Client: An arginine on a loop of my target, a bacterial RelE/ParE family toxin, meets both chains of my antibody Fv.

The target sequence is: MIRSYRDRQARRIAERRRVRKFPEDIQIRAQIKLMILNNAKSLEDLRKPPGNRLEALTGDRTGQHSIRINDQWRICFVWSGEDAYDVEIVDYH

The starting Fv is: VH: QVQLQQWGAGLLKPSETLSLTCAVYGGSFSGYLYSWIRQPPGKGLEWIGEILGSLYDNYNPSLKSRVTMSVDTSKNQFSLKVSSVTAADTAVYFCARVQSLWTSKAVWGKGTTVTVSS VL: QSVLTQPPSASGTPGQRVSISCSGSSSNIGSTDVWWYQQLPGTAPKLLIFYNDERPSGVPDRFSGSKSGTSASLAISGLRSEDEADYYCAAWDEYKPTGVFGTGTKVTVL

Structure prediction before any mutation:
């Protein structure tokens, strides 16, 4: 379950609200990915669908994981127990 | 173009279980939100529920105790069951593939008429 | 169970403007975005307006939407005979939480 957000935009998209600075297709996909994240009970649940490309992050983001929205955009989070923290939508170019 | 075909029993007796199926053609099945909506004769639309794979389902509170939705990924299908039907369950039932209720990209089935005899 | 209230009917002559109100609450229209659907007889609903005021590709600009507080409005300018249909507003209700539809409005072209 999602317990906290790092950015306001991720929270608004999870609440099914329009965030005008994002393309519509990115918001739609992000909403679905946030629903998957909120309903996952373990990191293994996040490996489906395979397009999530669940990844443990390194460097400045060590201790975080990501799932892909598309080839450019990701959702980053800290996983602890059955919960996700500091959920953030990140542009990876 | 993505199309939805829907089918199921059209005539039921009270107390029977309504069972409808919807198949997705011409596009992706996985990673989408699926919904059922119904419309009683001469009346408005009623949202029944939504499902996302095996991880998430959500149902209209007025129907929640009698409704189950499921997916069959191997067949690109999703289904609706409504138990203990009465005449009040008589309606046209629509399936939809949506990414959100507010999306411009939703695809609807053509509807299935279900009649519950009185 | 509809939770959004619409007038049961509206009418106009060709070329006129018709407006349809949609009244909700703080848990739905007051907190979320509004969609509008057009339903021709014997067909599935067709999306007409999303995000309160945006049109899908292929929807004429004589259809417009607006939202203020807990209410929304659909306007049809330059009314045509093919606009004779049922119109439904819809929103997400954050409290239930569910999708909710309006009671529906039948538009008649005189």
């Amino acid at each position: 379950m999602i317990r906290s957000y790092r950015d306001r935009q991720a929270r608004r998209i999870a609440e099914r609200r329009r965030v005008r600075k994002f393309p519509e297709d990115i918001q739609i996909r992000a909403q679905i990915k946030l629903m998957i994240l909120n309903n996952a009970k373990s990191l293994e649940d996040l490996r489906k669908p395979p397009g999530n490309r669940l990844e443990a992050l390194t460097g400045d983001r060590t201790g975080q994981h990501s799932i892909r929205i598309n080839d450019q955009w990701r959702i980053c989070f800290v996983w602890s127990g059955e919960d996700a923290y500091d959920v953030e939508i990140v542009d990876y170019h | 173009q993505v199309q939805l075909q829907q089918w199921g029993a059209g005539l039921l007796k009270p107390s029977e279980t309504l069972s409808l199926t919807c198949a997705v053609y011409g596009g992706s099945f996985s990673g989408y939100l699926y919904s059922w909506i119904r419309q009683p004769p001469g009346k408005g639309l009623e949202w029944i529920g939504e499902i996302l794979g095996s991880l998430y389902d959500n149902y209209n509170p007025s129907l929640k105790s009698r409704v189950t939705m499921s997916v069959d990924t191997s067949k690109n299908q999703f289904s609706l069951k409504v138990s203990s039907v009465t005449a009040a369950d008589t309606a046209v039932y629509f399936c939809a593939r949506v990414q959100s209720l507010w999306t411009s990209k939703a695809v609807w089935g053509k509807g299935t008429t279900v009649t519950v005899s009185s | 169970q509809s939770v959004l209230t619409q007038p049961p009917s509206a009418s106009g002559t060709p070329g006129q403007r018709v407006s349809i109100s949609c009244s909700g609450s703080s848990s739905n229209i007051g907190s979320t975005d509004v969609w509008w659907y057009q339903q021709l007889p014997g067909t599935a609903p067709k999306l007409l307006i999303f995000y309160n005021d945006e049109r899908p590709s292929g929807v004429p600009d004589r259809f417009s939407g607006s939202k203020s507080g807990t209410s929304a409005s659909l306007a049809i300018s330059g009314l045509r005979s093919e606009d004779e249909a049922d119109y439904y507003c819809a929103a997400w209700d954050e409290y239930k939480p569910t999708g909710v539809f309006g009671t529906g409005t039948k538009v008649t072209v005189l």

Consultant: That is Arg16, numbering each chain sequentially rather than by an antibody scheme. Every structure and binding effect here is computed, not measured. Target Arg16 forms a salt bridge with heavy-chain Glu50, hydrogen-bonds to heavy-chain Tyr56 and rests against light-chain Trp92. Nearby, the heavy-chain loops cover the target's helical residues Ile28, Ile32 and Met35.

Client: In the first trial, would heavy-chain Q99S with T103M bind better or worse than the start, our reference?

Consultant: Neither; it is predicted to bind about the same, so the reference stays. Both original side chains lean on target Ile28. Serine only grazes it and methionine finds no lasting partner, which suggests those contacts are dispensable.

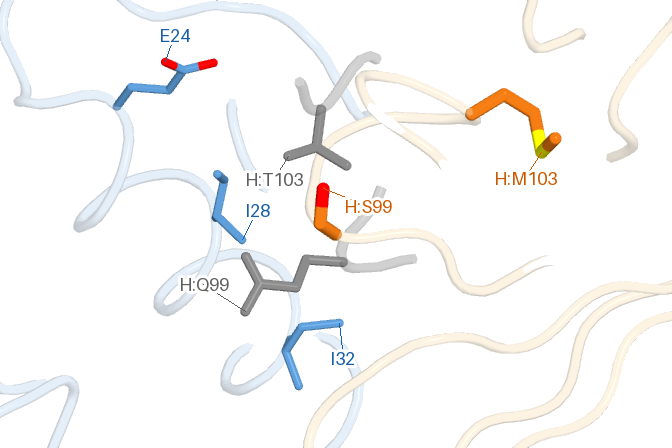
Heavy-chain Q99S and T103M, with old side chains gray, new ones orange, and target Glu24, Ile28 and Ile32 blue. Throughout, dashed lines are the polar contacts of just the one model drawn; the description keeps to bonds found in a majority of the models.

Client: Would heavy-chain S100Q and S104Y with light-chain W92D compromise the hold?

Consultant: Yes, severely, by prediction. In the reference, heavy-chain Ser100 grazes target Gln31, heavy-chain Ser104 hydrogen-bonds to target Glu24, and light-chain Trp92 lies against target Arg16. Crowding the glutamate or stripping the arginine of its aromatic neighbour could hurt, but the variant has no reliable placement to show which.

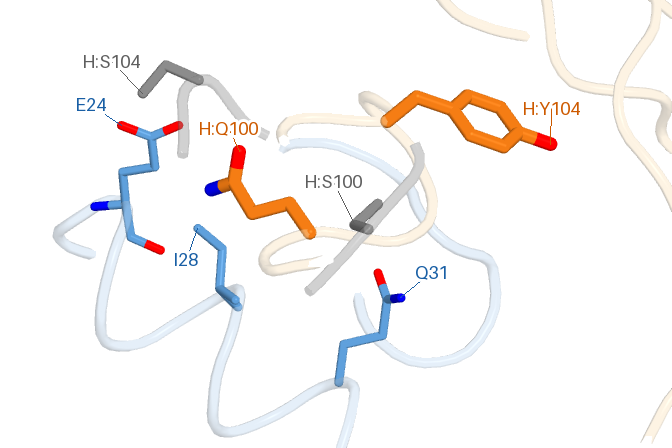
Heavy-chain S100Q and S104Y, overlaid on the reference pose with target Glu24, Ile28 and Gln31.

Client: Do heavy-chain Y56L and W102N with light-chain W92Q favour binding or disfavour it?

Consultant: They strongly disfavour predicted binding. All three original rings touch target Arg16, and heavy-chain Trp102 also covers target Gln27 and Ile28. No dependable complex emerges. Losing so much aromatic surface is a plausible cause, though no single edit can be blamed.

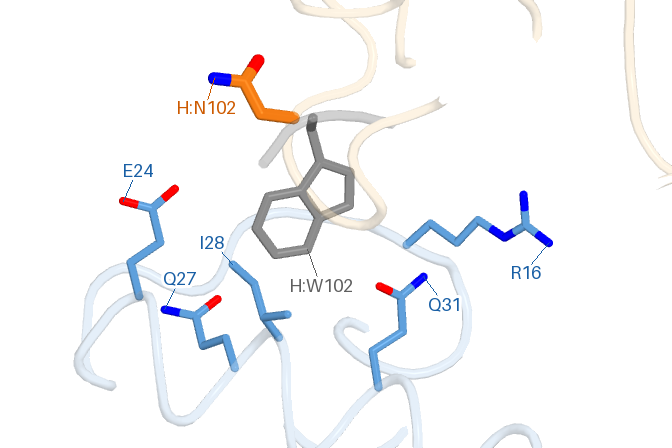
Heavy-chain W102N with target Arg16, Gln27 and Ile28.

Client: What do heavy-chain Q99E and light-chain T32H do to the interaction?

Consultant: Nothing notable; the modelled interaction holds, and neither edit is kept. The histidine settles against target Arg16, where threonine merely brushes Arg17, and heavy-chain Trp102 gains contact with that second arginine. Perhaps losses offset this: heavy-chain positions 99 and 103 ease off target Ile28, heavy-chain Leu33 leaves target Met35, and light-chain Asp33 loses its hydrogen bond to the target's Arg18 backbone.

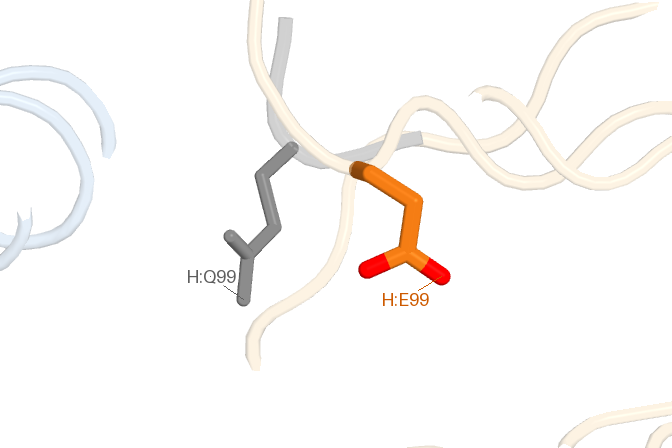
Heavy-chain Q99E, with no target residue near enough to draw.

Client: Would heavy-chain E50N with light-chain E94Q bind better or worse?

Consultant: Far worse than the reference, the prediction says, with no trustworthy pose. Both edits swap an acid for a neutral amide beside the target's basic loop. Heavy-chain Glu50 pairs with target Arg16, while light-chain Glu94 only skims target Arg17, so the lost salt bridge is the likelier cause.

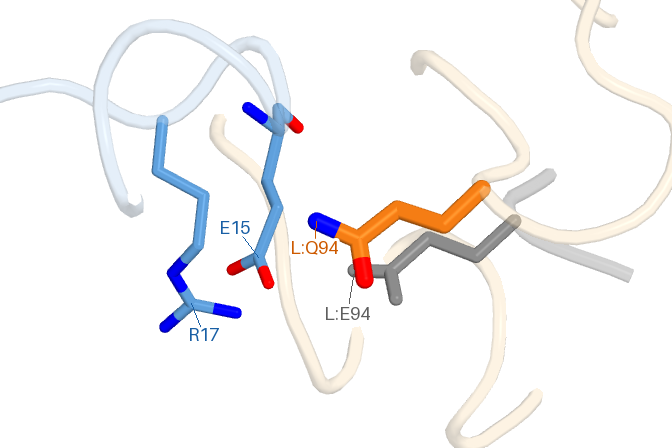
Light-chain E94Q, overlaid on the reference pose with target Glu15 and Arg17.

Client: Would heavy-chain E50D with Q99N weaken the hold?

Consultant: Yes, a large loss is expected, and the new contacts are uncertain. Each side chain keeps its chemistry but is one carbon shorter. Since heavy-chain position 99 can give up its packing on target Ile28 in other trials, I suspect aspartate cannot reach target Arg16 properly.

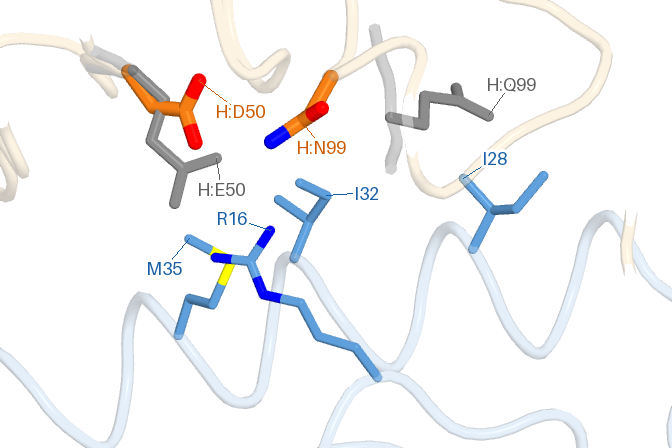
Heavy-chain E50D and Q99N, overlaid on the reference pose with target Arg16, Ile28, Ile32 and Met35.

Client: Does heavy-chain E50P with light-chain Y51R favour binding?

Consultant: It heavily disfavours computed binding, leaving no credible pose. Proline cannot pair with target Arg16 and may distort the backbone. The other edit replaces a ring lying against target Arg18 with a positive charge, which may repel it.

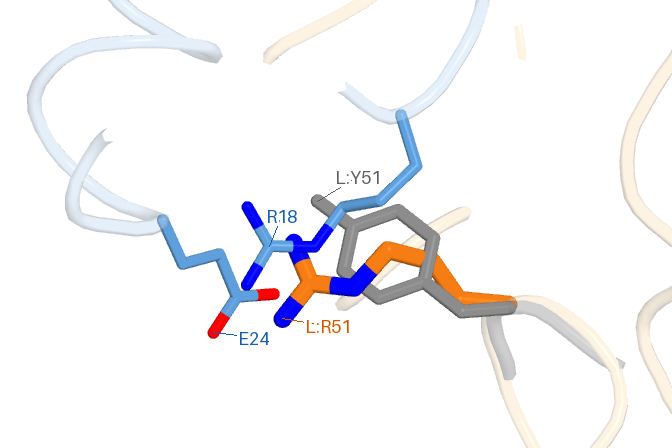
Light-chain Y51R, overlaid on the reference pose with target Arg18 and Glu24.

Client: Tell me what heavy-chain G31E, S100G and W102F do to the interaction.

Consultant: They tighten the predicted interaction, and this variant becomes the reference. Where heavy-chain Gly31 hardly reaches target Ile32, glutamate forms a salt bridge with target Lys33, rests on Pro49 and hydrogen-bonds through its backbone to Arg29. Heavy-chain position 100 still grazes target Gln31, while the phenylalanine keeps none of the tryptophan's steady contacts. The glutamate looks the likeliest contributor, but it is never tried alone.

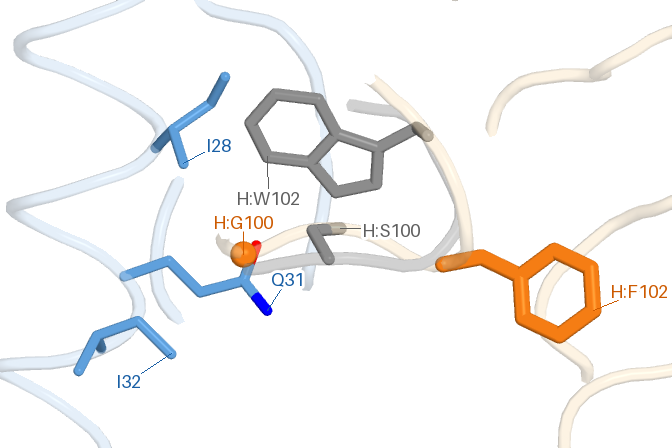
Heavy-chain W102F and S100G with target Ile28, Gln31 and Ile32.

Client: Would heavy-chain E50V with light-chain Y51L bind better or worse than this new reference?

Consultant: Much worse, as modelled, and it cannot be placed with confidence. Valine offers target Arg16 no countercharge, and leucine replaces a flat ring that now lies against both Arg18 and Glu24 of the target. Either loss could contribute.

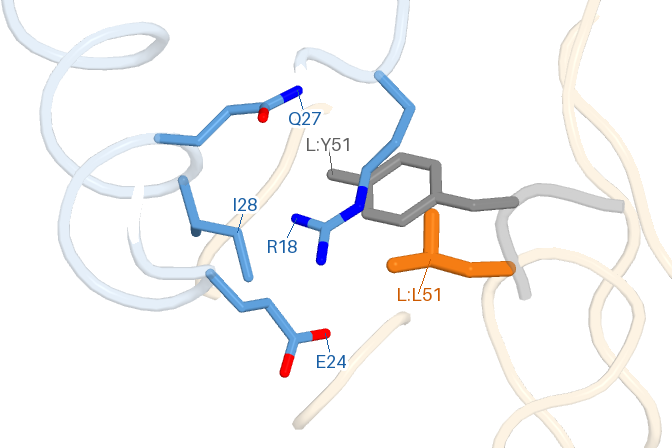
Light-chain Y51L with target Arg18, Glu24, Gln27 and Ile28.

Client: Are heavy-chain E50Y and S104R with light-chain E54K likely to compromise the hold?

Consultant: Yes, the predicted hold is far weaker, with no settled pose. The edits remove the acid facing target Arg16, replace the serine bonded to target Glu24, and reverse a charge paired with target Arg18 and Arg20. A more positive binder probably suits this arginine-rich stretch poorly.

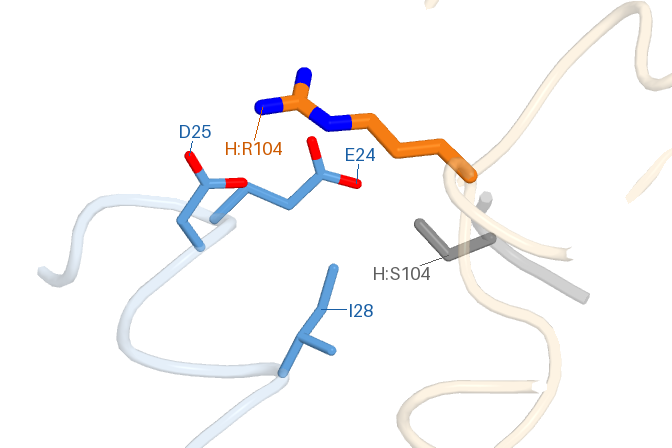
Heavy-chain S104R, overlaid on the reference pose with target Glu24, Asp25 and Ile28.

Client: Does heavy-chain Q99G with light-chain T32H favour binding or disfavour it?

Consultant: It favours predicted binding, and both edits join the reference. The contacts do not explain why. Glycine only skims target Ile28 and Ile32, where glutamine presses on Ile28. Histidine lightly touches target Glu15, Arg16 and Arg17, where threonine brushes just Glu15. Light-chain Asp53 and Glu54 even lose salt bridges to target Arg20, and light-chain Asp33 its hydrogen bond to target Arg18.

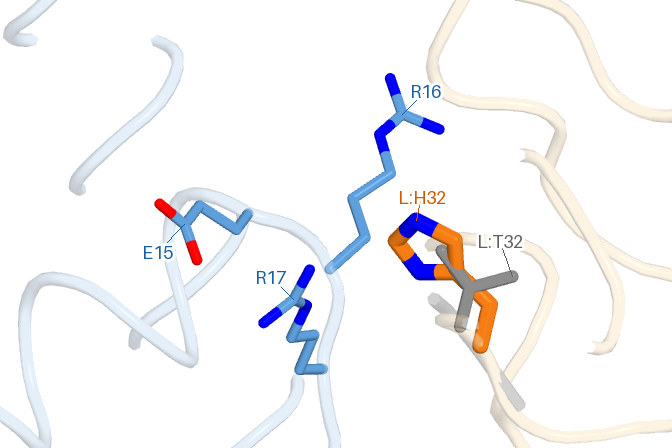
Light-chain T32H with target Glu15, Arg16 and Arg17.

Client: What do heavy-chain S54I and light-chain P97N do to the interaction?

Consultant: Little; the computed interaction holds, and the reference is unchanged. Neither position steadily engages the target before or after. Contacts appear elsewhere, including heavy-chain Leu52 against target Ile36 and light-chain His32 against target Arg16, without evident benefit.

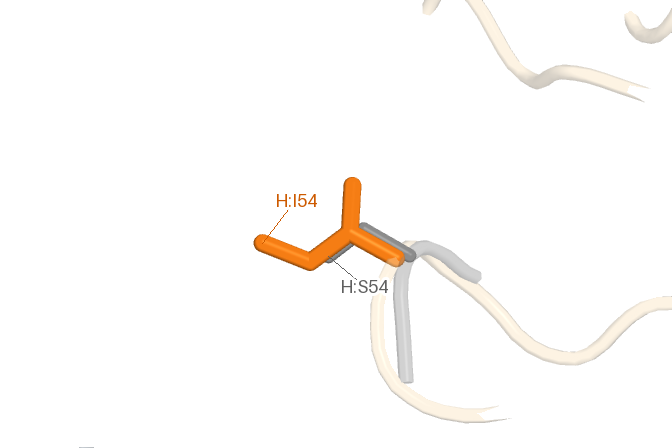
Heavy-chain S54I, with no target residue near enough to draw.

Client: Would heavy-chain L33F, Y56F and G100V bind better or worse?

Consultant: Worse than the reference, by prediction. Heavy-chain Phe33 sits more fully on target Ile32 and Met35 than leucine does, while the valine loses a faint touch on target Gln31. Heavy-chain Phe56 still covers target Met35 and Asn39, but lacks the hydroxyl that bonds to Arg16. That loss may outweigh the added packing.

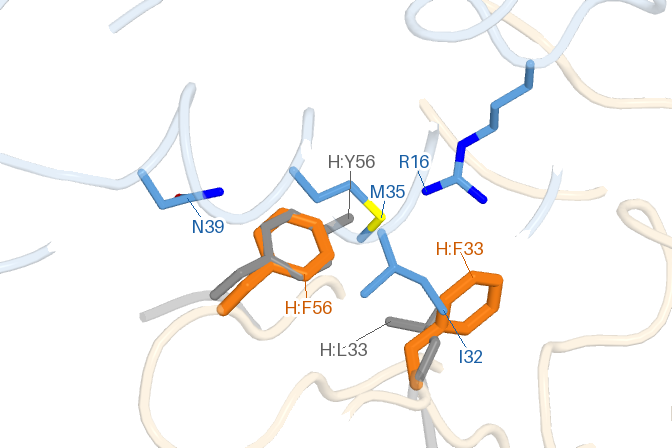
Heavy-chain Y56F and L33F with target Arg16, Ile32, Met35 and Asn39.

Client: Would heavy-chain Y56I with light-chain S31D compromise the hold?

Consultant: Yes, it is expected to loosen. The aspartate preserves serine's backbone hydrogen bond to target Arg17, and heavy-chain Glu31 gains a salt bridge with target Arg29. Isoleucine keeps the packing on target Met35 and Asn39 but cannot hydrogen-bond to Arg16. That again points to the tyrosine hydroxyl, though neither trial isolates it.

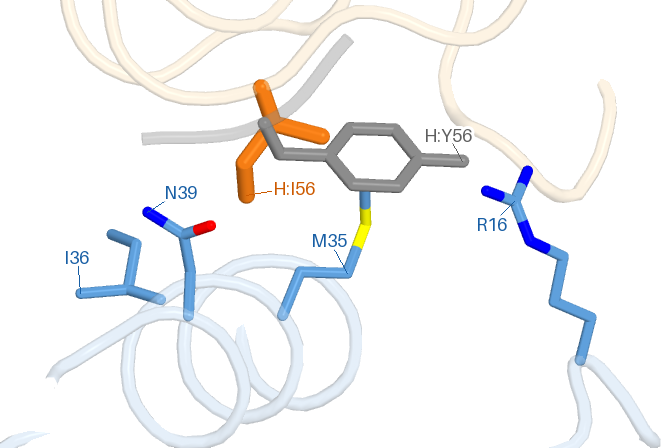
Heavy-chain Y56I with target Arg16, Met35, Ile36 and Asn39.

Client: Do heavy-chain G99W and F102D with light-chain W92Y favour binding?

Consultant: They disfavour it in the prediction. The tyrosine still lies against target Arg16, but both heavy-chain replacements lose their predecessors' glancing contacts around target Ile28. Heavy-chain Thr103 also leaves that isoleucine, and heavy-chain Ser104 loses its backbone hydrogen bond to target Glu24. The new bulk or charge may shift this loop, CDR-H3.

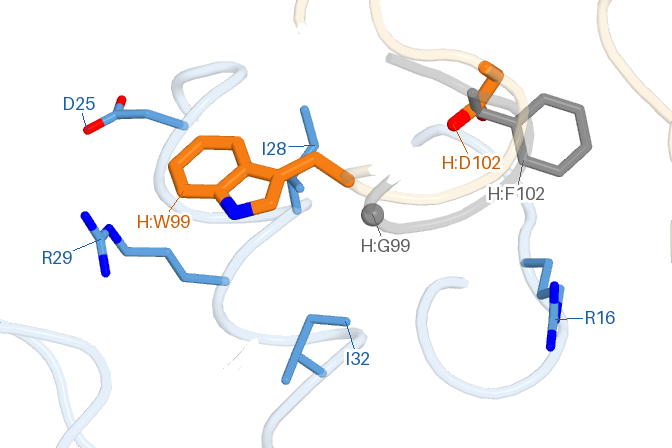
Heavy-chain G99W and F102D with target Arg16, Asp25, Ile28, Arg29 and Ile32.

Client: Which design comes out best overall?

Consultant: The one carrying heavy-chain G31E, Q99G, S100G and W102F with light-chain T32H. It is predicted to bind far better than the start, with a confidently modelled interface.

Its sequence is: VH: QVQLQQWGAGLLKPSETLSLTCAVYGGSFSEYLYSWIRQPPGKGLEWIGEILGSLYDNYNPSLKSRVTMSVDTSKNQFSLKVSSVTAADTAVYFCARVGGLFTSKAVWGKGTTVTVSS VL: QSVLTQPPSASGTPGQRVSISCSGSSSNIGSHDVWWYQQLPGTAPKLLIFYNDERPSGVPDRFSGSKSGTSASLAISGLRSEDEADYYCAAWDEYKPTGVFGTGTKVTVL

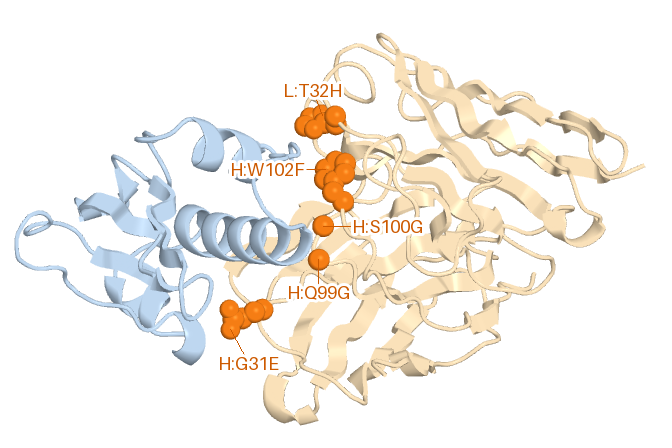
The final complex, with the target pale blue, the binder pale orange and side chains that differ from the start as orange spheres.

Client: So what does this target want from a binder?

Consultant: The predictions favour surrounding target Arg16 with a full-length acid at heavy-chain Glu50, a hydroxyl-bearing ring at heavy-chain Tyr56 and an aromatic face at light-chain Trp92. Every variant replacing that glutamate fares far worse, even with aspartate, although each carries other edits. Light-chain Glu94 and Glu54 supply acids for target Arg17 and Arg18, and light-chain Tyr51 adds a ring against the latter.

Along the helices, they favour heavy-chain Leu52, Leu55 and Thr103 against the target's nonpolar Ile28, Ile32, Met35 and Ile36, a small hydrogen-bonding side chain at heavy-chain Ser104 for target Glu24, and an acid at heavy-chain position 31 for target Lys33. Glycine appears to suit heavy-chain positions 99 and 100. Avoid positive charge facing the arginine loop, loss of the polar partners of target Arg16, and added bulk in CDR-H3 that could disturb its bonds to target Glu24. Extra contacts alone do not ensure better predicted binding.